# A minibinder against an EthD domain-containing protein

The target was an EthD domain-containing protein from Alphaproteobacteria: MVKLTYIIFPRPDLDREEARRRWMEDHGALMEKHAATLRVARYVQTPHVADPLEEVMASARGIECRSPLGMAEIYWASREDLEFSFQDRDGRRAYRELVEDEKRFATATLSPWLGSEREVIAHGAGA

The starting binder had 88 residues: FNFVYAIFSFMPLPDDEALIEDMAEAGDEQVEKVKAGADPEEARRELLRAFRRLARKHGYDPEDLPLEEIAGALINVAEKIYVKGEYQ

Computed backbone of the complex, before any changes:
Amino acid sequence: MVKLTYIIFPRPDLDREEARRRWMEDHGALMEKHAATLRVARYVQTPHVADPLEEVMASARGIECRSPLGMAEIYWASREDLEFSFQDRDGRRAYRELVEDEKRFATATLSPWLGSEREVIAHGAGA
Amino acid sequence: FNFVYAIFSFMPLPDDEALIEDMAEAGDEQVEKVKAGADPEEARRELLRAFRRLARKHGYDPEDLPLEEIAGALINVAEKIYVKGEYQ
Repeated sequence: MVKLTYIIFPRPDLDREEARRRWMEDHGALMEKHAATLRVARYVQTPHVADPLEEVMASARGIECRSPLGMAEIYWASREDLEFSFQDRDGRRAYRELVEDEKRFATATLSPWLGSEREVIAHGAGA
Repeated sequence: FNFVYAIFSFMPLPDDEALIEDMAEAGDEQVEKVKAGADPEEARRELLRAFRRLARKHGYDPEDLPLEEIAGALINVAEKIYVKGEYQ
């Protein structure tokens, strides 16, 4: 599998709960609508819920804590499926709809990140 | 992999496949020139001129489309891949 990861930051002019709802509910539904067209195999949203342990862990490393809306992870079964999604007219239209929807809640993302997971510790049955 | 279509996927372009195909051909031409050693800034200017001409040809006002942004992104990616060797 190929995974795209990105971290989403909210528009500063928007209430955080409304930005979260637009991202998770509206944008989530839009991604679900277009998943087959884009050949997306898996889509995962991890909402950021502030936790004081984040401040501890960041301070331990000398870094500042950030406050994103959350993290999105998008999976394709193969590189070929990802590439097809850009070359397909319906795929390009779906991407444009998704990008326009992002403007309703997001102001910036950190650098997009493509890769394949390496599962170092598998969460299996302890049996 | 032809990254030209990938860039178009994230830009507010009209749903006009004839325009998209013409823009992709122009983009491919300038990317090949950069790969062959052409000055990236000159390639960007030539590509923008081609995009503006193509927009008019297909009945669009060039000022209504993000043509400078698209031309810049195409050439920047080509420069990073083929000139600076960041992904080779």

The site was a helical surface where the target's Phe86, Tyr95 and Val99 formed a hydrophobic patch beside its Arg89, Arg92, Arg93 and Arg96. The binder laid its first helix on the patch and met the arginines with Asp15 and Glu17. All structures and binding effects here are computed, presumably reasonable estimates rather than measurements. Each design was compared with its parent, the best design up to that point.

## A6Y+S9Y+L13Q

In the binder's first helix, Ala6 touched target Phe86, and Ser9 touched target Phe86 and Tyr95; the following loop's Leu13 grazed target Arg96. The mutations were predicted to reduce binding greatly. No reliable complex emerged, perhaps because two tyrosines crowded a closely fitting helix face.

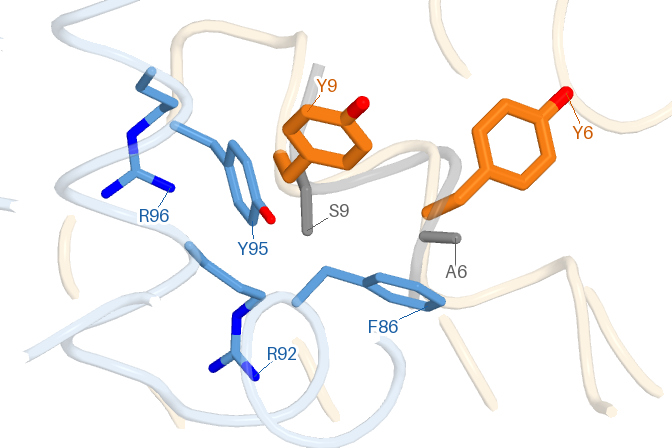
S9Y and A6Y near target Phe86, Arg92, Tyr95 and Arg96, with old side chains gray, new ones orange and target residues blue. Each close-up shows one of several predicted models, with close polar atoms joined by dashes; the text follows the consensus of the predictions, so the two can differ.

## Y5Q+L13W+E17Y

Binder Tyr5 rested on target Arg92, Leu13 grazed target Arg96, and Glu17 formed a salt bridge with target Arg92. Binding was expected to be far weaker than the parent's. The variant could not be placed confidently; removing an acid beside the arginines was one possible cause.

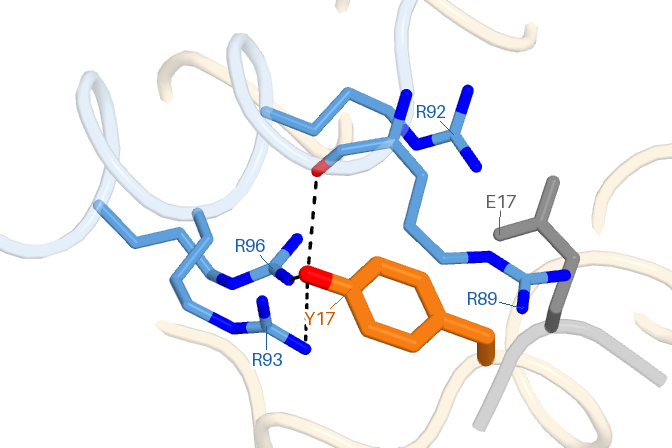
E17Y beside target Arg89, Arg92, Arg93 and Arg96.

## A6V+S9V+Q30M

Binder Ala6 and Ser9 faced the hydrophobic patch, while Gln30, in the second helix, made no steady contact. The set was predicted to enhance affinity and was carried forward.

Both valines met target Phe86. Val9 also touched target Arg92 and Tyr95 and made a backbone hydrogen bond to target Arg96, although binder Phe10 lost its aromatic partners. Compact nonpolar branches probably filled the patch better, but their contribution was not separated from that of Met30.

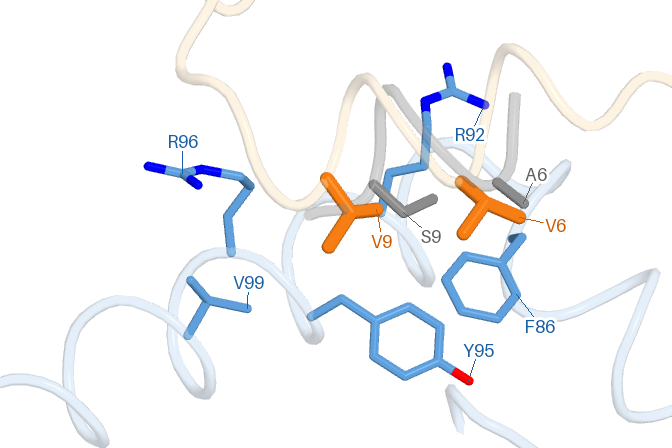
S9V and A6V against target Phe86, Arg92, Tyr95 and Arg96.

## V9R+D15I

Binder Val9 occupied the patch, and the loop's Asp15 paired with target Arg89 and Arg93. Computed affinity trailed the parent's by a wide margin, and the binding geometry was uncertain. Adding a cation while removing an anion probably suited this positive surface poorly.

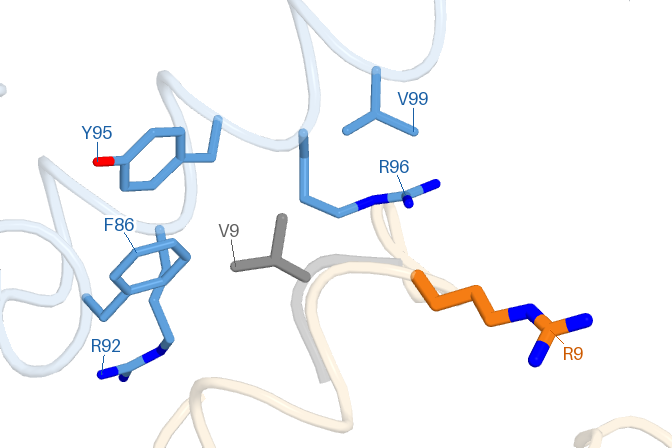
V9R, overlaid on the parent's pose, near target Phe86, Arg92, Tyr95 and Arg96.

## F8A+P12G

The binder's helical Phe8 and loop residue Pro12 only brushed target Arg96. By the model's reckoning, the variant was a stronger binder, and it became the parent.

Binder Ala8 and Leu13 now made backbone hydrogen bonds to target Arg96, replacing Val9's, while Tyr5 and Phe10 gained contact with target Phe86. Less bulk and a more flexible loop may together have let the main chain settle around the arginine.

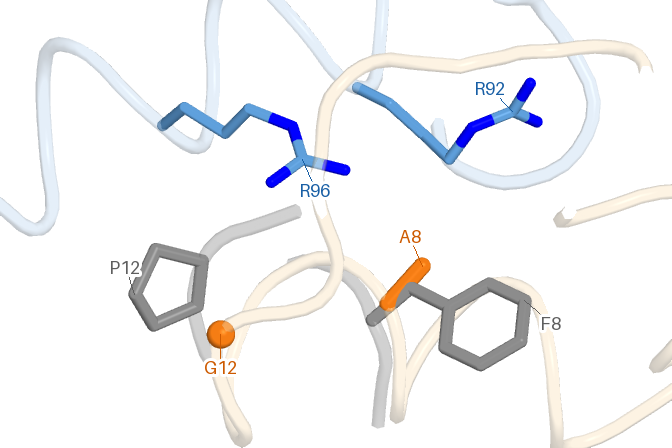
F8A and P12G near target Arg92 and Arg96.

## Y5D+A8Y+D15E

Binder Tyr5 lay against target Phe86 and Gln87, Ala8 bonded to target Arg96, and Asp15 held target Arg89 and Arg93. The mutant was expected to bind far less avidly. It had no dependable pose. Lost aromatic packing, added bulk or a longer acid could each have contributed.

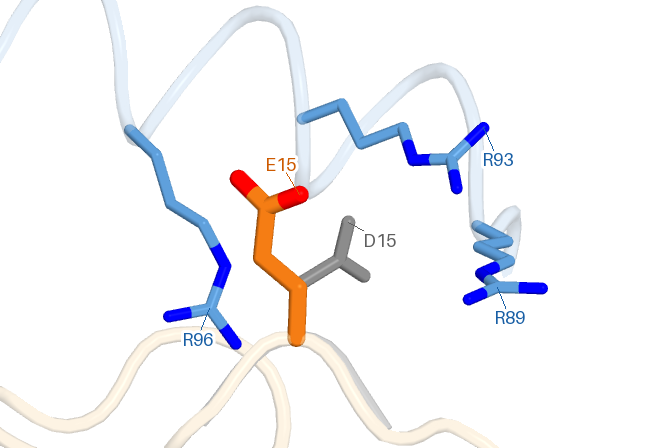
D15E, overlaid on the parent's pose, with target Arg89, Arg93 and Arg96.

## A8V+F10Q+Y60H

Binder Ala8 bonded to target Arg96, Phe10 touched target Phe86 and Val99, and Tyr60 had no steady partner. The prediction was a large loss of binding. No clear arrangement emerged; a polar glutamine may have been unwelcome beside the hydrophobic patch.

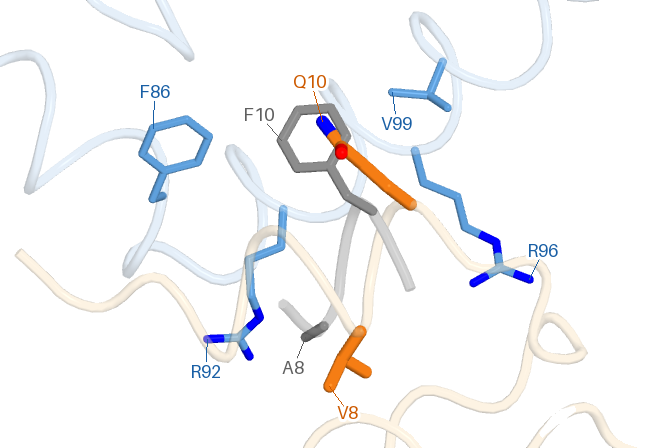
F10Q and A8V near target Phe86, Arg92, Arg96 and Val99.

## V9I+I20L+Y87L

Binder Val9 sat on the patch, Ile20 touched target Arg92, and binder Tyr87 lay outside the interface. Binding was expected to be weaker than the parent's. Ile9 additionally reached target Arg96, but binder Ala8 lost its hydrogen bond and Tyr5 left target Phe86 and Gln87. The extra carbon may have nudged the helix out of place.

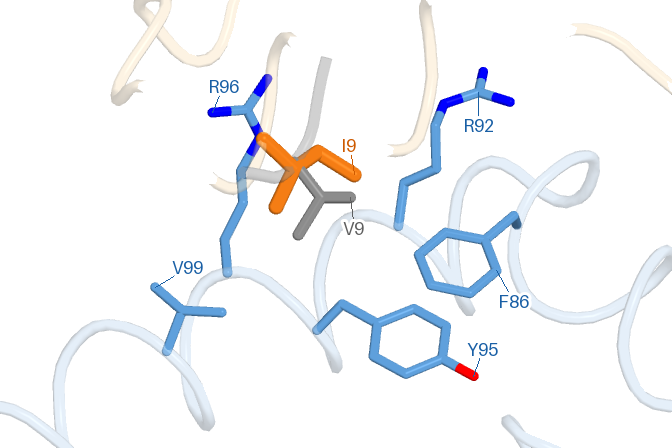
V9I among target Phe86, Arg92, Tyr95 and Arg96.

## F10M+K84L

Binder Phe10 touched target Phe86 and Val99, whereas Lys84, in the binder's fourth helix, had no steady contact. The pair was predicted to be roughly affinity-neutral. Met10 merely grazed target Val99, suggesting that the ring was dispensable, but the parent was retained.

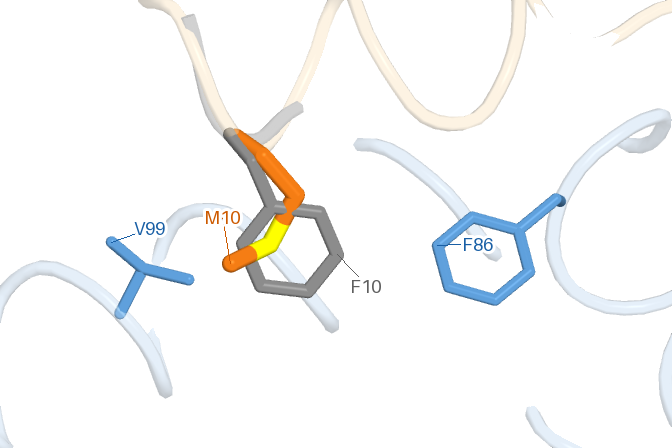
F10M beside target Phe86 and Val99.

## R53K+Y87F

Neither Arg53, in the binder's third helix, nor its Tyr87 steadily touched the target. Computed affinity about equalled the parent's. Both conservative replacements stayed off the interface, and neither was kept.

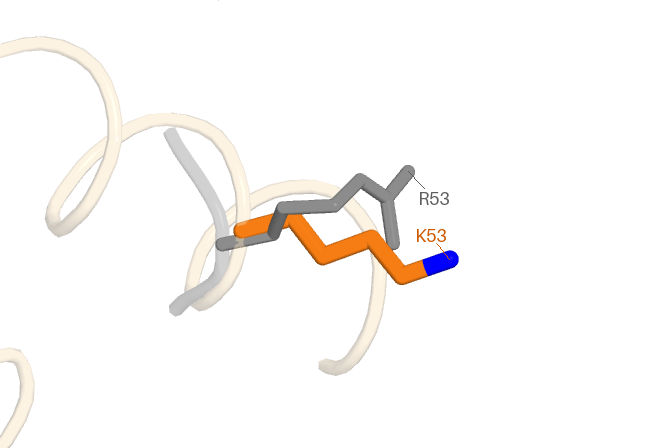
R53K, with no target residue close enough to draw.

## V9A+L13G+E17I

Binder Val9 covered the patch, Leu13 bonded through its backbone to target Arg96, and Glu17 engaged target Arg89 and Arg92. The model judged the variant a weaker binder. Gly13 kept the backbone bond, but Ala9 fell short of target Tyr95 and Ile17 had no steady partner. Thinner packing and lost salt bridges, including binder Asp15's to target Arg89, were likely causes.

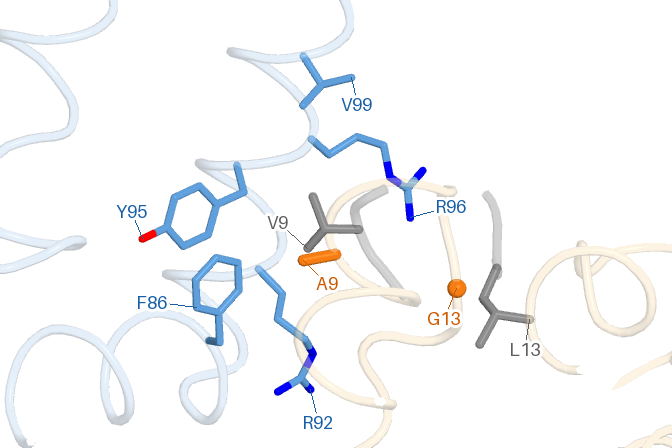
V9A and L13G near target Phe86, Arg92, Tyr95 and Arg96.

## F1K+V6L+E17D

Binder Phe1 lay on target Glu83, Phe86 and Gln87, Val6 touched target Phe86, and Glu17 paired with target Arg92. The mutant was predicted to bind much less avidly. Without a trustworthy pose, disturbed packing around target Phe86 could not be distinguished from the acid's shorter reach.

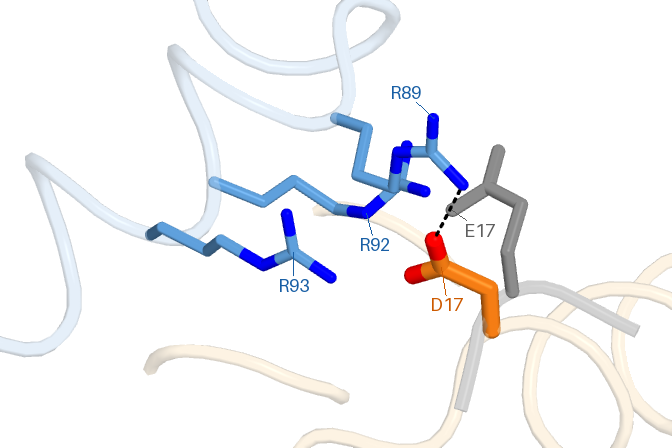
E17D near target Arg89, Arg92 and Arg93.

## D22E+P40L+R49E

Asp22, Pro40 and Arg49, in the binder's second and third helices, made no lasting target contacts. The mutations did essentially nothing to predicted binding. The new residues also remained outside the interface and were not adopted.

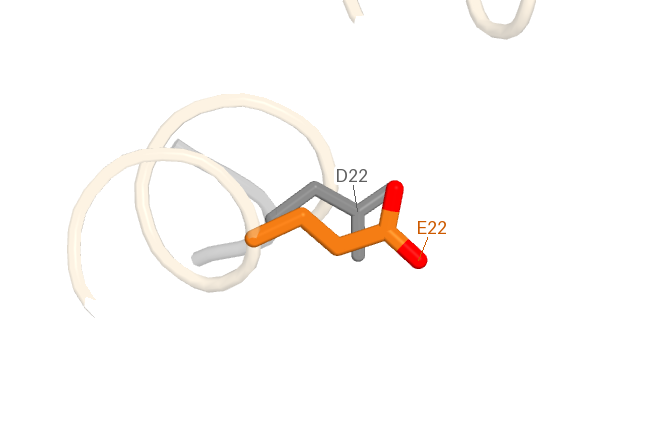
D22E, with no target residue within drawing range.

## A8S+D15S+E17R

Binder Ala8, Asp15 and Glu17 together engaged all four arginines of the site. Expected binding was far weaker than the parent's, and no convincing complex formed in the model. Removing both acids and adding an arginine plausibly turned local attraction into repulsion.

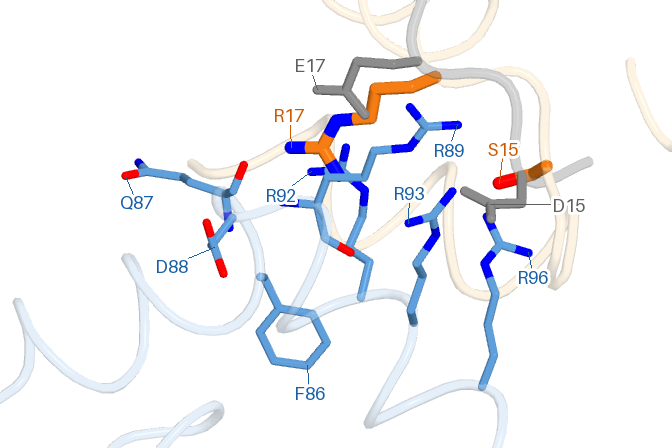
D15S and E17R, overlaid on the parent's pose, near target Arg89, Arg92, Arg93 and Arg96.

## A8F+V9I+G12Q

Binder Ala8 bonded to target Arg96, Val9 filled the patch, and Gly12 had no steady partner. Modelled affinity fell far below the parent's.

Gln12 gained hydrogen bonds to target Glu100 and Lys103, but Phe8 lacked the backbone bond, Asp15 released target Arg89, and Tyr5 left target Phe86. New peripheral contacts apparently could not replace central ones. The losses at binder positions 5 and 8 echoed the earlier Ile9 design.

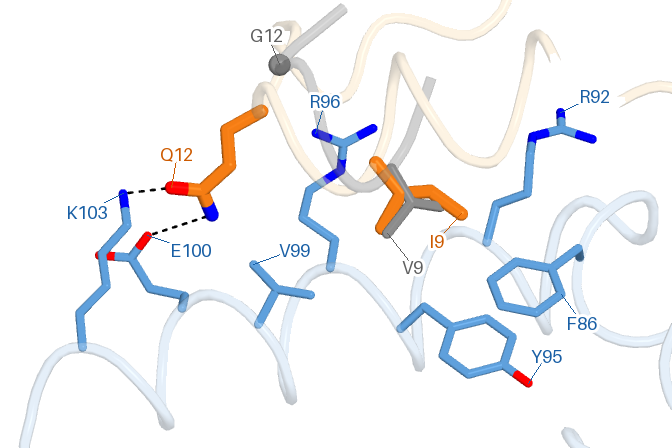
V9I and G12Q with target Phe86, Tyr95, Val99, Glu100 and Lys103.

## F10M+G27A+R56E

Binder Phe10 met target Phe86 and Val99, while the helical Gly27 and Arg56 were outside the interface. The set was computed to be about affinity-neutral and was not kept. Met10 again only brushed target Val99, apparently at little cost.

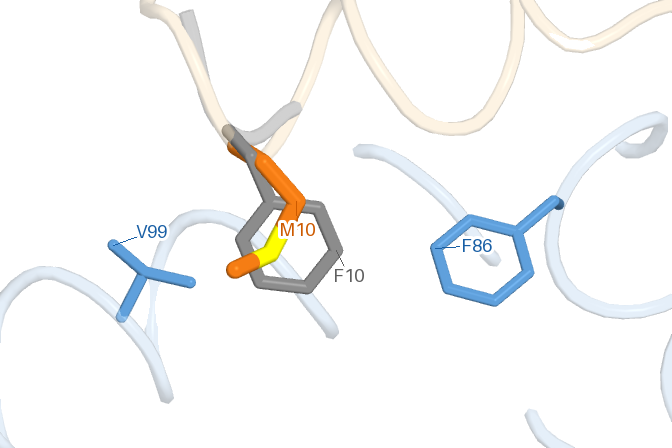
F10M near target Phe86 and Val99.

## F1H+V9Y+D15Q

Binder Phe1 and Val9 both touched target Phe86, and Asp15 bridged target Arg89 and Arg93. The model made this a much weaker binder, with no well-defined placement. Tyrosine may have overfilled the patch, and neutral glutamine could not supply the salt bridges.

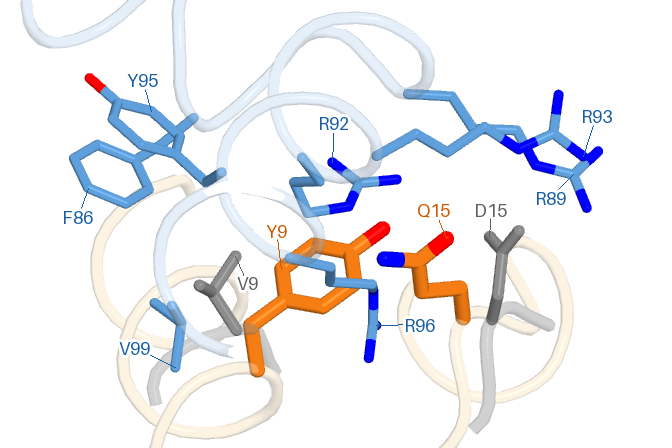
V9Y and D15Q, overlaid on the parent's pose, near target Phe86, Arg89, Arg93 and Tyr95.

## F10M+M11Y+M23L

Binder Phe10 touched target Phe86 and Val99; its neighbor Met11 and the second helix's Met23 had no steady target contact. The mutant was expected to bind more avidly than the parent and was adopted.

Met10 grazed target Val99, and neither Tyr11 nor Leu23 engaged the target, so the contacts did not explain the gain. Both earlier F10M designs had been neutral, hinting at an indirect effect of the other mutations.

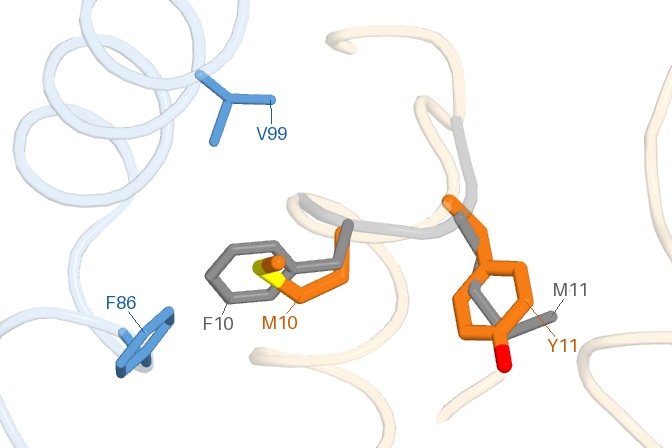
F10M and M11Y near target Phe86 and Val99.

## What the target wants from a binder

The best design carried A6V+F8A+S9V+F10M+M11Y+P12G+M23L+Q30M. Its interface was confidently modelled, and its predicted binding was far better than the starting binder's.

Its sequence was: FNFVYVIAVMYGLPDDEALIEDLAEAGDEMVEKVKAGADPEEARRELLRAFRRLARKHGYDPEDLPLEEIAGALINVAEKIYVKGEYQ

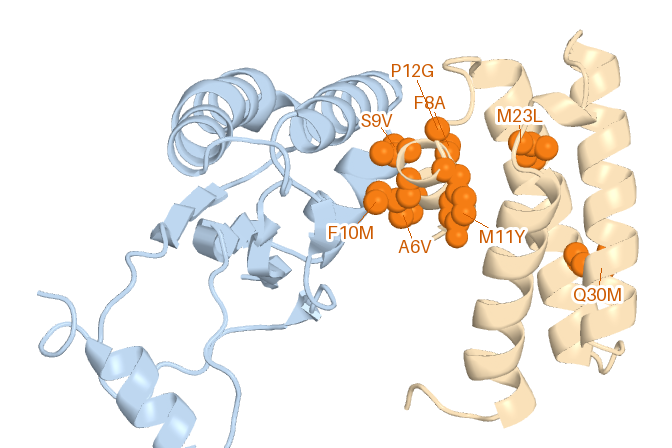
The final complex, with the target pale blue, the binder pale orange and side chains that differ from the start as orange spheres.

The predictions favored a closely fitting nonpolar face around target Phe86, with aromatics at binder positions 1 and 5 and compact valines at 6 and 9. Designs replacing Val9 with alanine, isoleucine, tyrosine or arginine all fared worse, and Ala8 with Gly12 appeared to help the backbone meet target Arg96. Binder position 10 accepted phenylalanine or methionine.

They also favored acids facing the target's arginines: in the best design, binder Asp15 paired with target Arg89, Arg93 and Arg96, and Glu17 with target Arg92. They disfavored replacing these acids, adding positive charge nearby, or enlarging the small residues of the first helix. Because every design combined mutations, these preferences for individual positions remain inferences.